Q: The starting design is a 69-residue minibinder, and its target is a bacterial six-bladed beta-propeller.

Target: MDIEQRLTQLERTNRRLRTGLLSLTIAITTVLIVGQAKPEKAPDVIQAKAFQVVNDKGQVLVRMGASKGRLGRLGIFDVQGQMLVGLSATDNGQGGVTTFNGKGQKLVGLGASGDGKGIVTTFSDKEQKLVRLGSSPNGEGAVVTFNNKGKMLVVLGGLEDGVGGVVTFDGDGRITGTLGAGLK

Starting design: DDDDEERRRRRRRREEEEEEEEEEQAKKIKKNLKEYMKEKGLPPSSSSLLNLVESMIEMFKQKDNFFDD

Here is the predicted structure of the unmutated complex.
Amino acid sequence: MDIEQRLTQLERTNRRLRTGLLSLTIAITTVLIVGQAKPEKAPDVIQAKAFQVVNDKGQVLVRMGASKGRLGRLGIFDVQGQMLVGLSATDNGQGGVTTFNGKGQKLVGLGASGDGKGIVTTFSDKEQKLVRLGSSPNGEGAVVTFNNKGKMLVVLGGLEDGVGGVVTFDGDGRITGTLGAGLK
Amino acid sequence: DDDDEERRRRRRRREEEEEEEEEEQAKKIKKNLKEYMKEKGLPPSSSSLLNLVESMIEMFKQKDNFFDD
């Protein structure tokens, strides 16, 4: 076998190997570059009738959607499907936040009274009002407490002229004491 | 049918009675407050305490609007 023929054959083999390796490298690089293609742009708006967060068992833990009244609602649920926290728009065009115990009874509500002013209300384990924070019709801040029969016990708030006042009751609508401007 | 109509009439009557009871209690509280103020020698009418209590009675009577079922 001629030495020059062997060298030529080795050079051709080397070139083919180098060309094959380059081609393979280009192909791999092209696949990697194509795989790095920019992800689809996030849409400006996603629309649906509802969105849900579920656990591994498919139980709804969070739901964002519409109520029966076709108003916005966001809810947080336990694994029995009981709402524990709810955010809602109401028929009067007002917002609210409510918490519930595991029996579906209200515990605390934030929102608006029937006259459209902000209120906070706490409830007993029988869903009776216990404490209400709100405002008077003239826009002064106020707090009311109730007994377990729904009767007022203590009222405090802003009087006219921006001074504070307190009134106490006996549970039958009789006043037992007062404090405030012009009082003894 | 006649039975269903009678049930509706009973429900309306009961609701009217409940509203009347609420108004009666509100009047009672206002009367008691005016008597208390008179007994204590506090200024009559336009008293800031009377206005505060009247305001709280109105706030107590209003339904909560927190959550739409």

How does the binder sit?

A: It has no reliable placement on the target. All structures and binding outcomes here are computed predictions, not measurements.

Q: What comes of the first round, F60M in the binder's second helix and F67A in its tail?

A: The predicted effect is strongly positive, and this becomes the working design. Met60 rests against target Phe146 and Met152, with backbone hydrogen bonds to Lys129 and Arg132. Ala67 lies on target Leu87 and Val97, its backbone bonded to Thr98. A small side chain may let the tail approach these strands, though neither edit is tested alone.

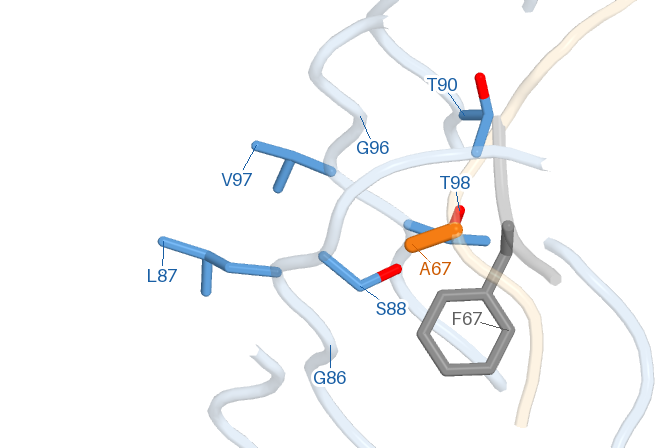
F67A beside target Leu87, Val97 and Thr98, with the old side chain gray, the new one orange and target residues blue. In every panel, a dashed line is a polar contact in that particular model; the text follows the consensus of the predictions, so the two can differ.

Q: What about S55E in the second helix and F66K in the tail?

A: They are predicted to be very harmful and are dropped. Ser55 touches target Pro137, while Phe66 covers target Gly109, Leu110, Gly111, Ile119, Thr121 and Phe123. After the edits, the binder's position is uncertain. Charged lysine probably suits that largely nonpolar patch poorly, although Glu55 may contribute.

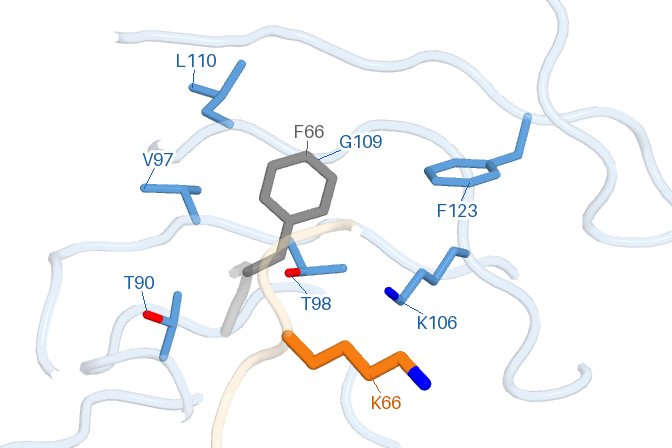
F66K with target Gly109, Leu110 and Phe123.

Q: And R14D in the first helix, with S48M and L49V in the second?

A: This is a much poorer predicted binder, so the working design stands. Arg14 forms a salt bridge with target Glu127, and Ser48 and Leu49 touch target Leu159 and Leu183, respectively. Aspartate could repel the glutamate, but the variant has no dependable arrangement in which to check that.

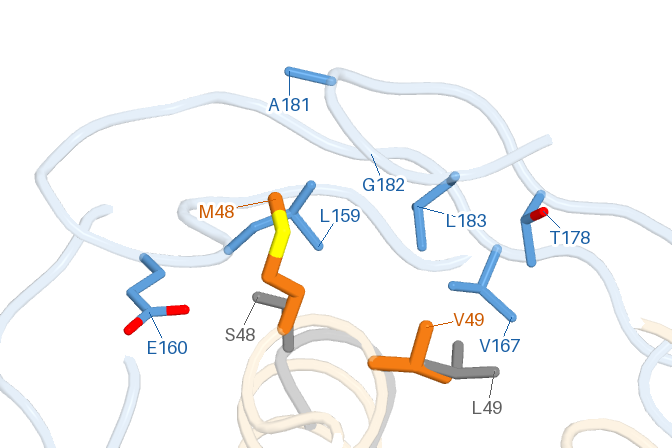
S48M and L49V near target Leu159 and Leu183.

Q: How do R14Y and Q25M, both in the first helix, fare?

A: They are expected to reduce affinity sharply and are discarded. Tyrosine cannot keep the salt bridge to target Glu127, and methionine lacks the amide with which Gln25 bonds to the target backbone at Gly150 and Met152. Either loss might explain why the binder no longer settles convincingly.

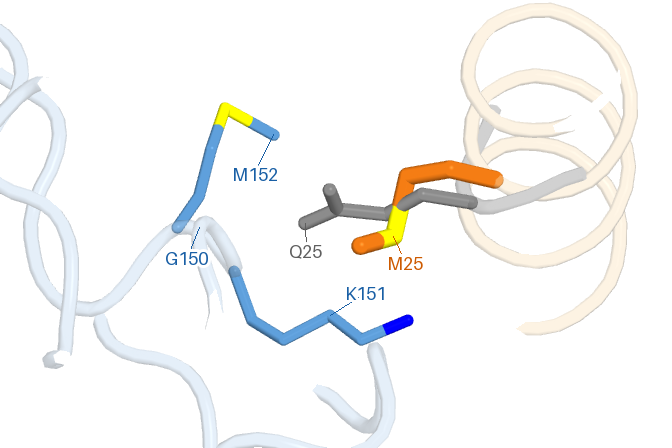
Q25M beside target Gly150, Lys151 and Met152.

Q: What happens with L52Q in the second helix and A67V in the tail?

A: The predicted effect is negative, and neither is kept. Leu52 lies on target Gly157, Leu159, Gly165 and Val167; glutamine bonds to the Gly165 backbone but gives up Gly157 and Val167. Val67 retains alanine's contacts and adds others, while binder Glu18 loses its salt bridge to target Lys129. Weaker nonpolar packing at position 52 is one plausible cost.

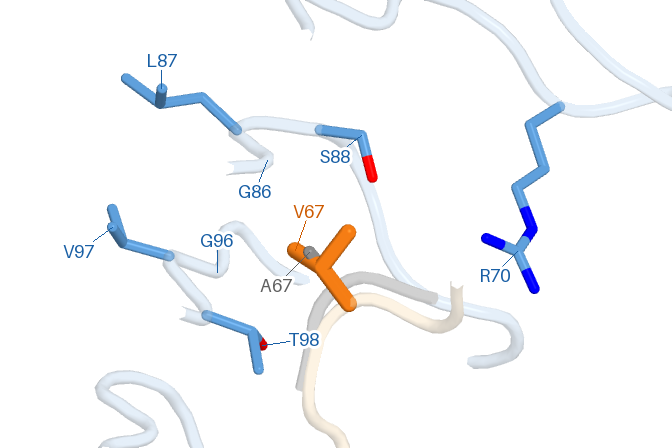
A67V with target Leu87, Ser88, Val97 and Thr98.

Q: Suppose the tail takes D64S and F66W?

A: The pair is predicted to be harmful and is set aside. Trp66 occupies phenylalanine's patch and also reaches target Lys106. Ser64 only grazes target Arg132, where Asp64 makes a salt bridge, and binder Gln62 loses a hydrogen bond to target Asp115. The lost charge pairing may outweigh the broader ring.

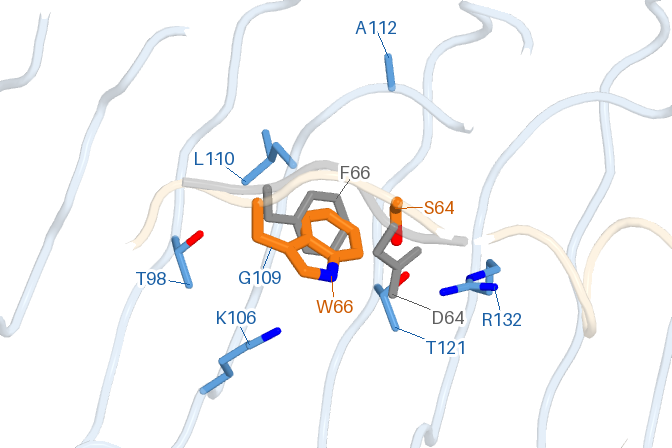
D64S and F66W near target Lys106, Thr121 and Arg132.

Q: What of Y36F in the first helix together with F66Y?

A: That gives a far poorer predicted binder, which is not retained. Phe36 keeps tyrosine's contacts with target Ile175 and Thr178. Tyr66 hydrogen-bonds to target Thr121 but leaves Ile119, and the first helix loses its salt bridges to target Glu127 and Lys129. The modest local changes don't readily explain so large a drop.

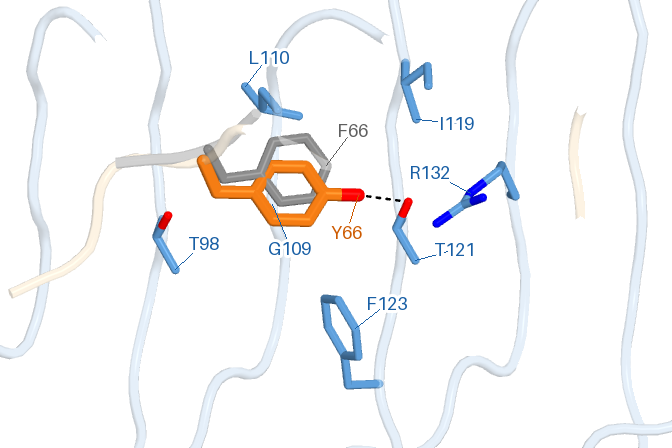
F66Y among target Ile119, Thr121 and Phe123.

Q: And M56Y with E58Q, in the second helix?

A: Their predicted effect is strongly negative, so both are dropped. Met56 fits against target Ala142, Val144 and Val155. Tyrosine keeps these and bonds to the target backbone at Leu156 and Gly157, but binder Met60 loses its backbone bond to target Arg132. Position 58 touches target Pro137 either way. The rigid ring may nudge the helix out of place.

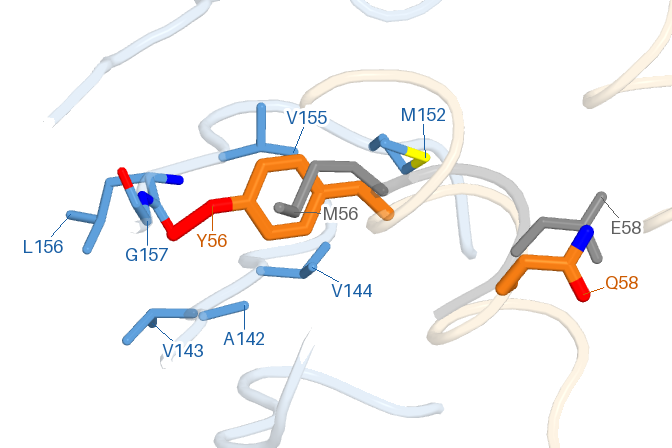
M56Y and E58Q, with target Ala142, Val144, Val155 and Leu156.

Q: How about I29V in the first helix, paired with F66W?

A: A large reduction in affinity is expected, and the working design stays. Val29 keeps isoleucine's contacts with target Met152, Phe169 and Gly173. This time Trp66 moves to target Leu87, Val97 and Thr98, normally Ala67's site, and binder Met60, Gln62 and Lys63 lose hydrogen bonds. That suggests a shifted tail, perhaps because tryptophan fits the original patch less well.

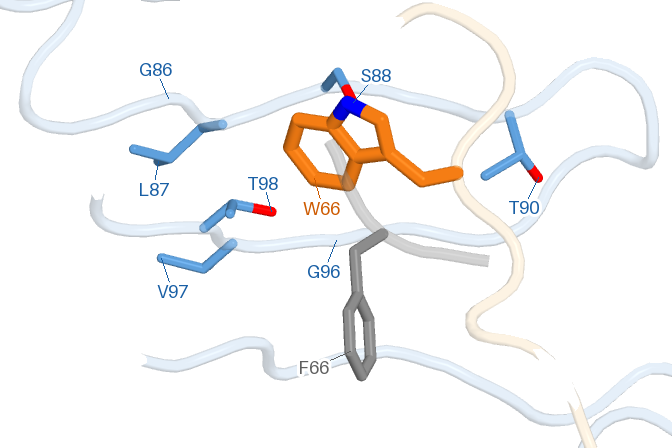
F66W with target Leu87, Val97 and Thr98.

Q: What do M59F in the second helix and D64E in the tail do?

A: They are predicted to be helpful, and both enter the working design. Phe59 keeps methionine's contacts with target Arg132, Gly134, Ala142 and Val144, adding Leu133 and Ser135. Glycine leaves a strand surface open, which may suit a flat ring. Glu64 preserves the salt bridge to target Arg132, and binder Asn32 gains a bond to the backbone of target Asp172. The credit cannot be divided between the edits.

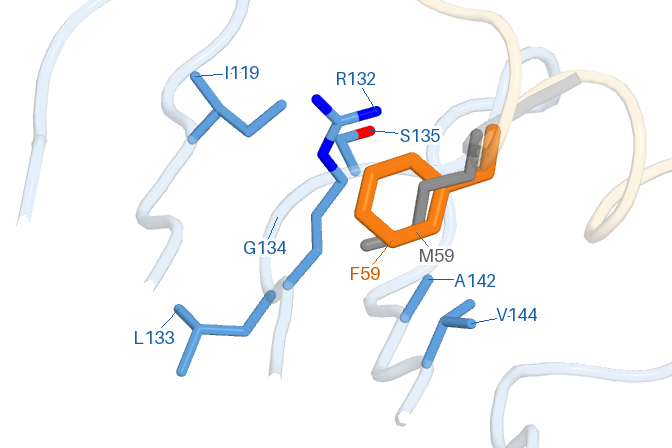
M59F beside target Arg132, Gly134, Ala142 and Val144.

Q: What follows from L42K between the helices, L49M and E64D?

A: The result is a poorer predicted binder and is not kept. Lys42, like leucine, touches target Lys184, but brings a potentially unfavorable like charge. Met49 holds target Leu183 and trades Ile175 for Thr178. Asp64 still pairs with target Arg132 and adds a bond to Thr121, while binder Asn32 loses its bond to target Asp172. No single cause stands out.

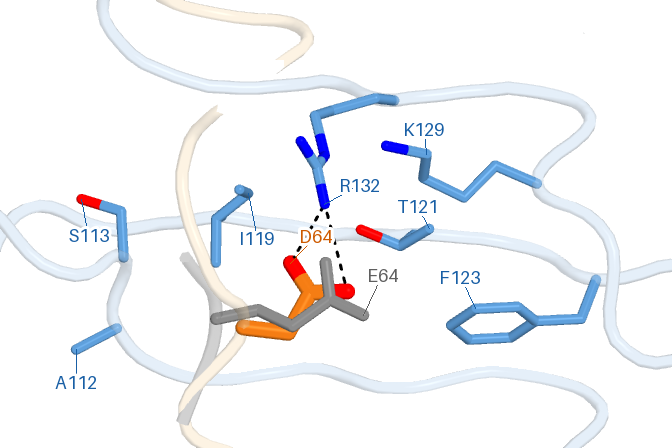
E64D near target Thr121 and Arg132.

Q: And K28R and N32T in the first helix, with S55D?

A: They are predicted to be harmless, but offer no clear gain and are not adopted. Arg28 turns lysine's contact with target Asp172 into a salt bridge. Thr32 keeps asparagine's bond to target Gly173 but not to Asp172. Asp55 hydrogen-bonds to target Ser136 and Asn138, where serine makes little contact. These polar gains may merely repay the cost of displacing water.

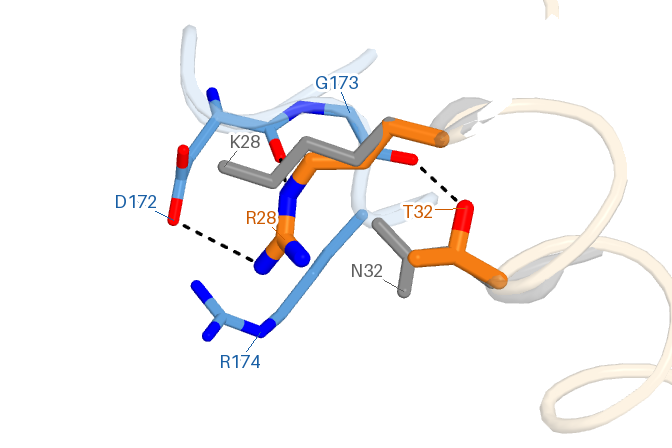
K28R and N32T with target Asp172, Gly173 and Arg174.

Q: What about E18Y in the first helix, E58K, and D69N at the tail's tip?

A: The predicted effect is about neutral, leaving the working design unchanged. Tyr18 gives up the salt bridge to target Lys129 and only brushes Lys126 and Gln128. Lys58 still touches target Pro137. Asn69 retains target Arg73 and Phe100 but loses Met83. None of the replaced acids appears essential.

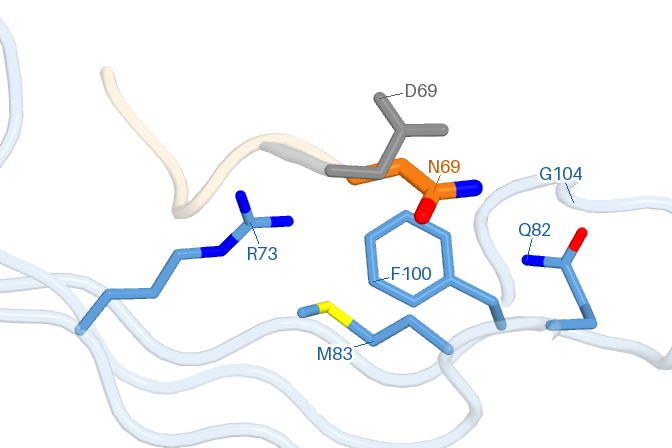
D69N beside target Arg73, Met83 and Phe100.

Q: How does a round of K28Y and L33H in the first helix, plus M56Y, turn out?

A: It is predicted to be very harmful and is discarded. Beforehand, Lys28 touches target Asp172, Leu33 skims target Ile175, and Met56 rests on target Ala142 and Val155. Afterward, no trustworthy placement emerges. Tyr56 is again a suspect, though it never appears alone.

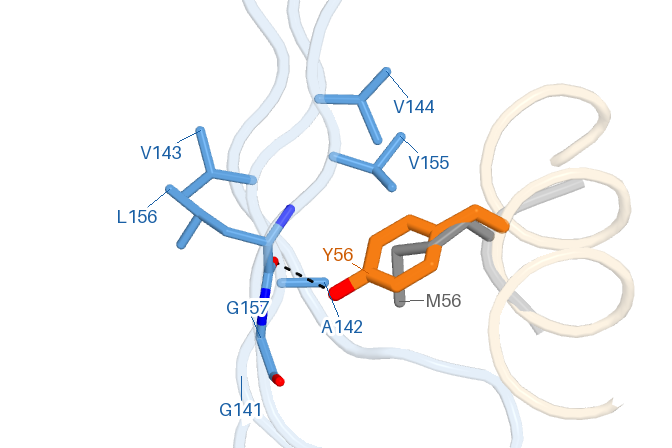
M56Y among target Ala142, Val144 and Val155.

Q: And K28N and L52F, with N65Y in the tail?

A: Together they are expected to enhance affinity, and all are carried forward. Phe52 keeps leucine's contacts with target Gly157, Leu159 and Gly165 and extends to Val155, Leu156, Val167 and Leu183. Tyr65 retains target Thr90 and the backbone bond to Ala112, exchanging a bond to Gln94 for packing against Asp91, Asn92, Ser113 and Gly114. Asn28 bonds to the backbone of target Asp172, which lysine simply touches. Wider aromatic coverage plausibly helps, but no edit is isolated.

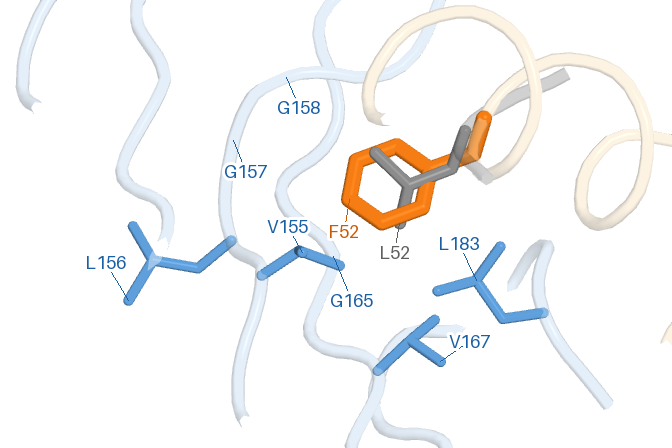
L52F with target Val155, Gly157, Gly165, Val167 and Leu183.

Q: Which design is best overall?

A: The one carrying K28N, L52F, M59F, F60M, D64E, N65Y and F67A. It is a far better predicted binder than the start, with a confidently modelled interface.

Final design: DDDDEERRRRRRRREEEEEEEEEEQAKNIKKNLKEYMKEKGLPPSSSSLLNFVESMIEFMKQKEYFADD

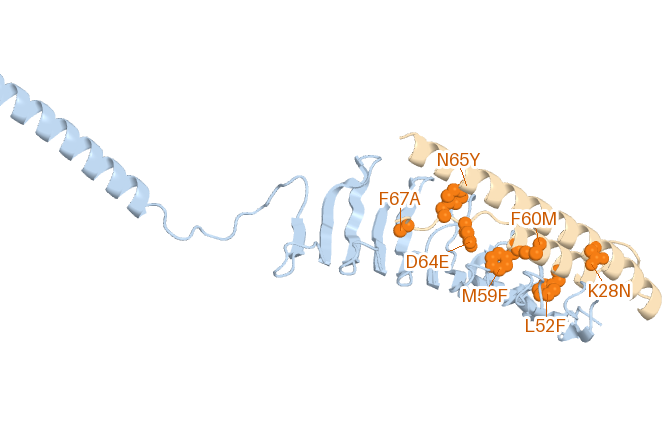
The final complex, with the target pale blue, the binder pale orange and side chains that differ from the start as orange spheres.

Q: What does this target want from a binder?

A: The predictions favor phenylalanines at binder positions 52, 59 and 66, over target strands where glycines lie among nonpolar residues. They favor flexible methionines at 56 and 60, tyrosine at 65, a small alanine at 67, and an acid at 64 facing target Arg132. In the first helix, amides at 25, 28 and 32 bond to the backbone of target loops.

Since the edits come in groups, the cautions are inferences: avoid polar residues at 52, tyrosine at 56, extra bulk at 67, and replacing Phe66 with lysine, tyrosine or tryptophan. Added hydrogen bonds alone do not reliably improve predicted binding.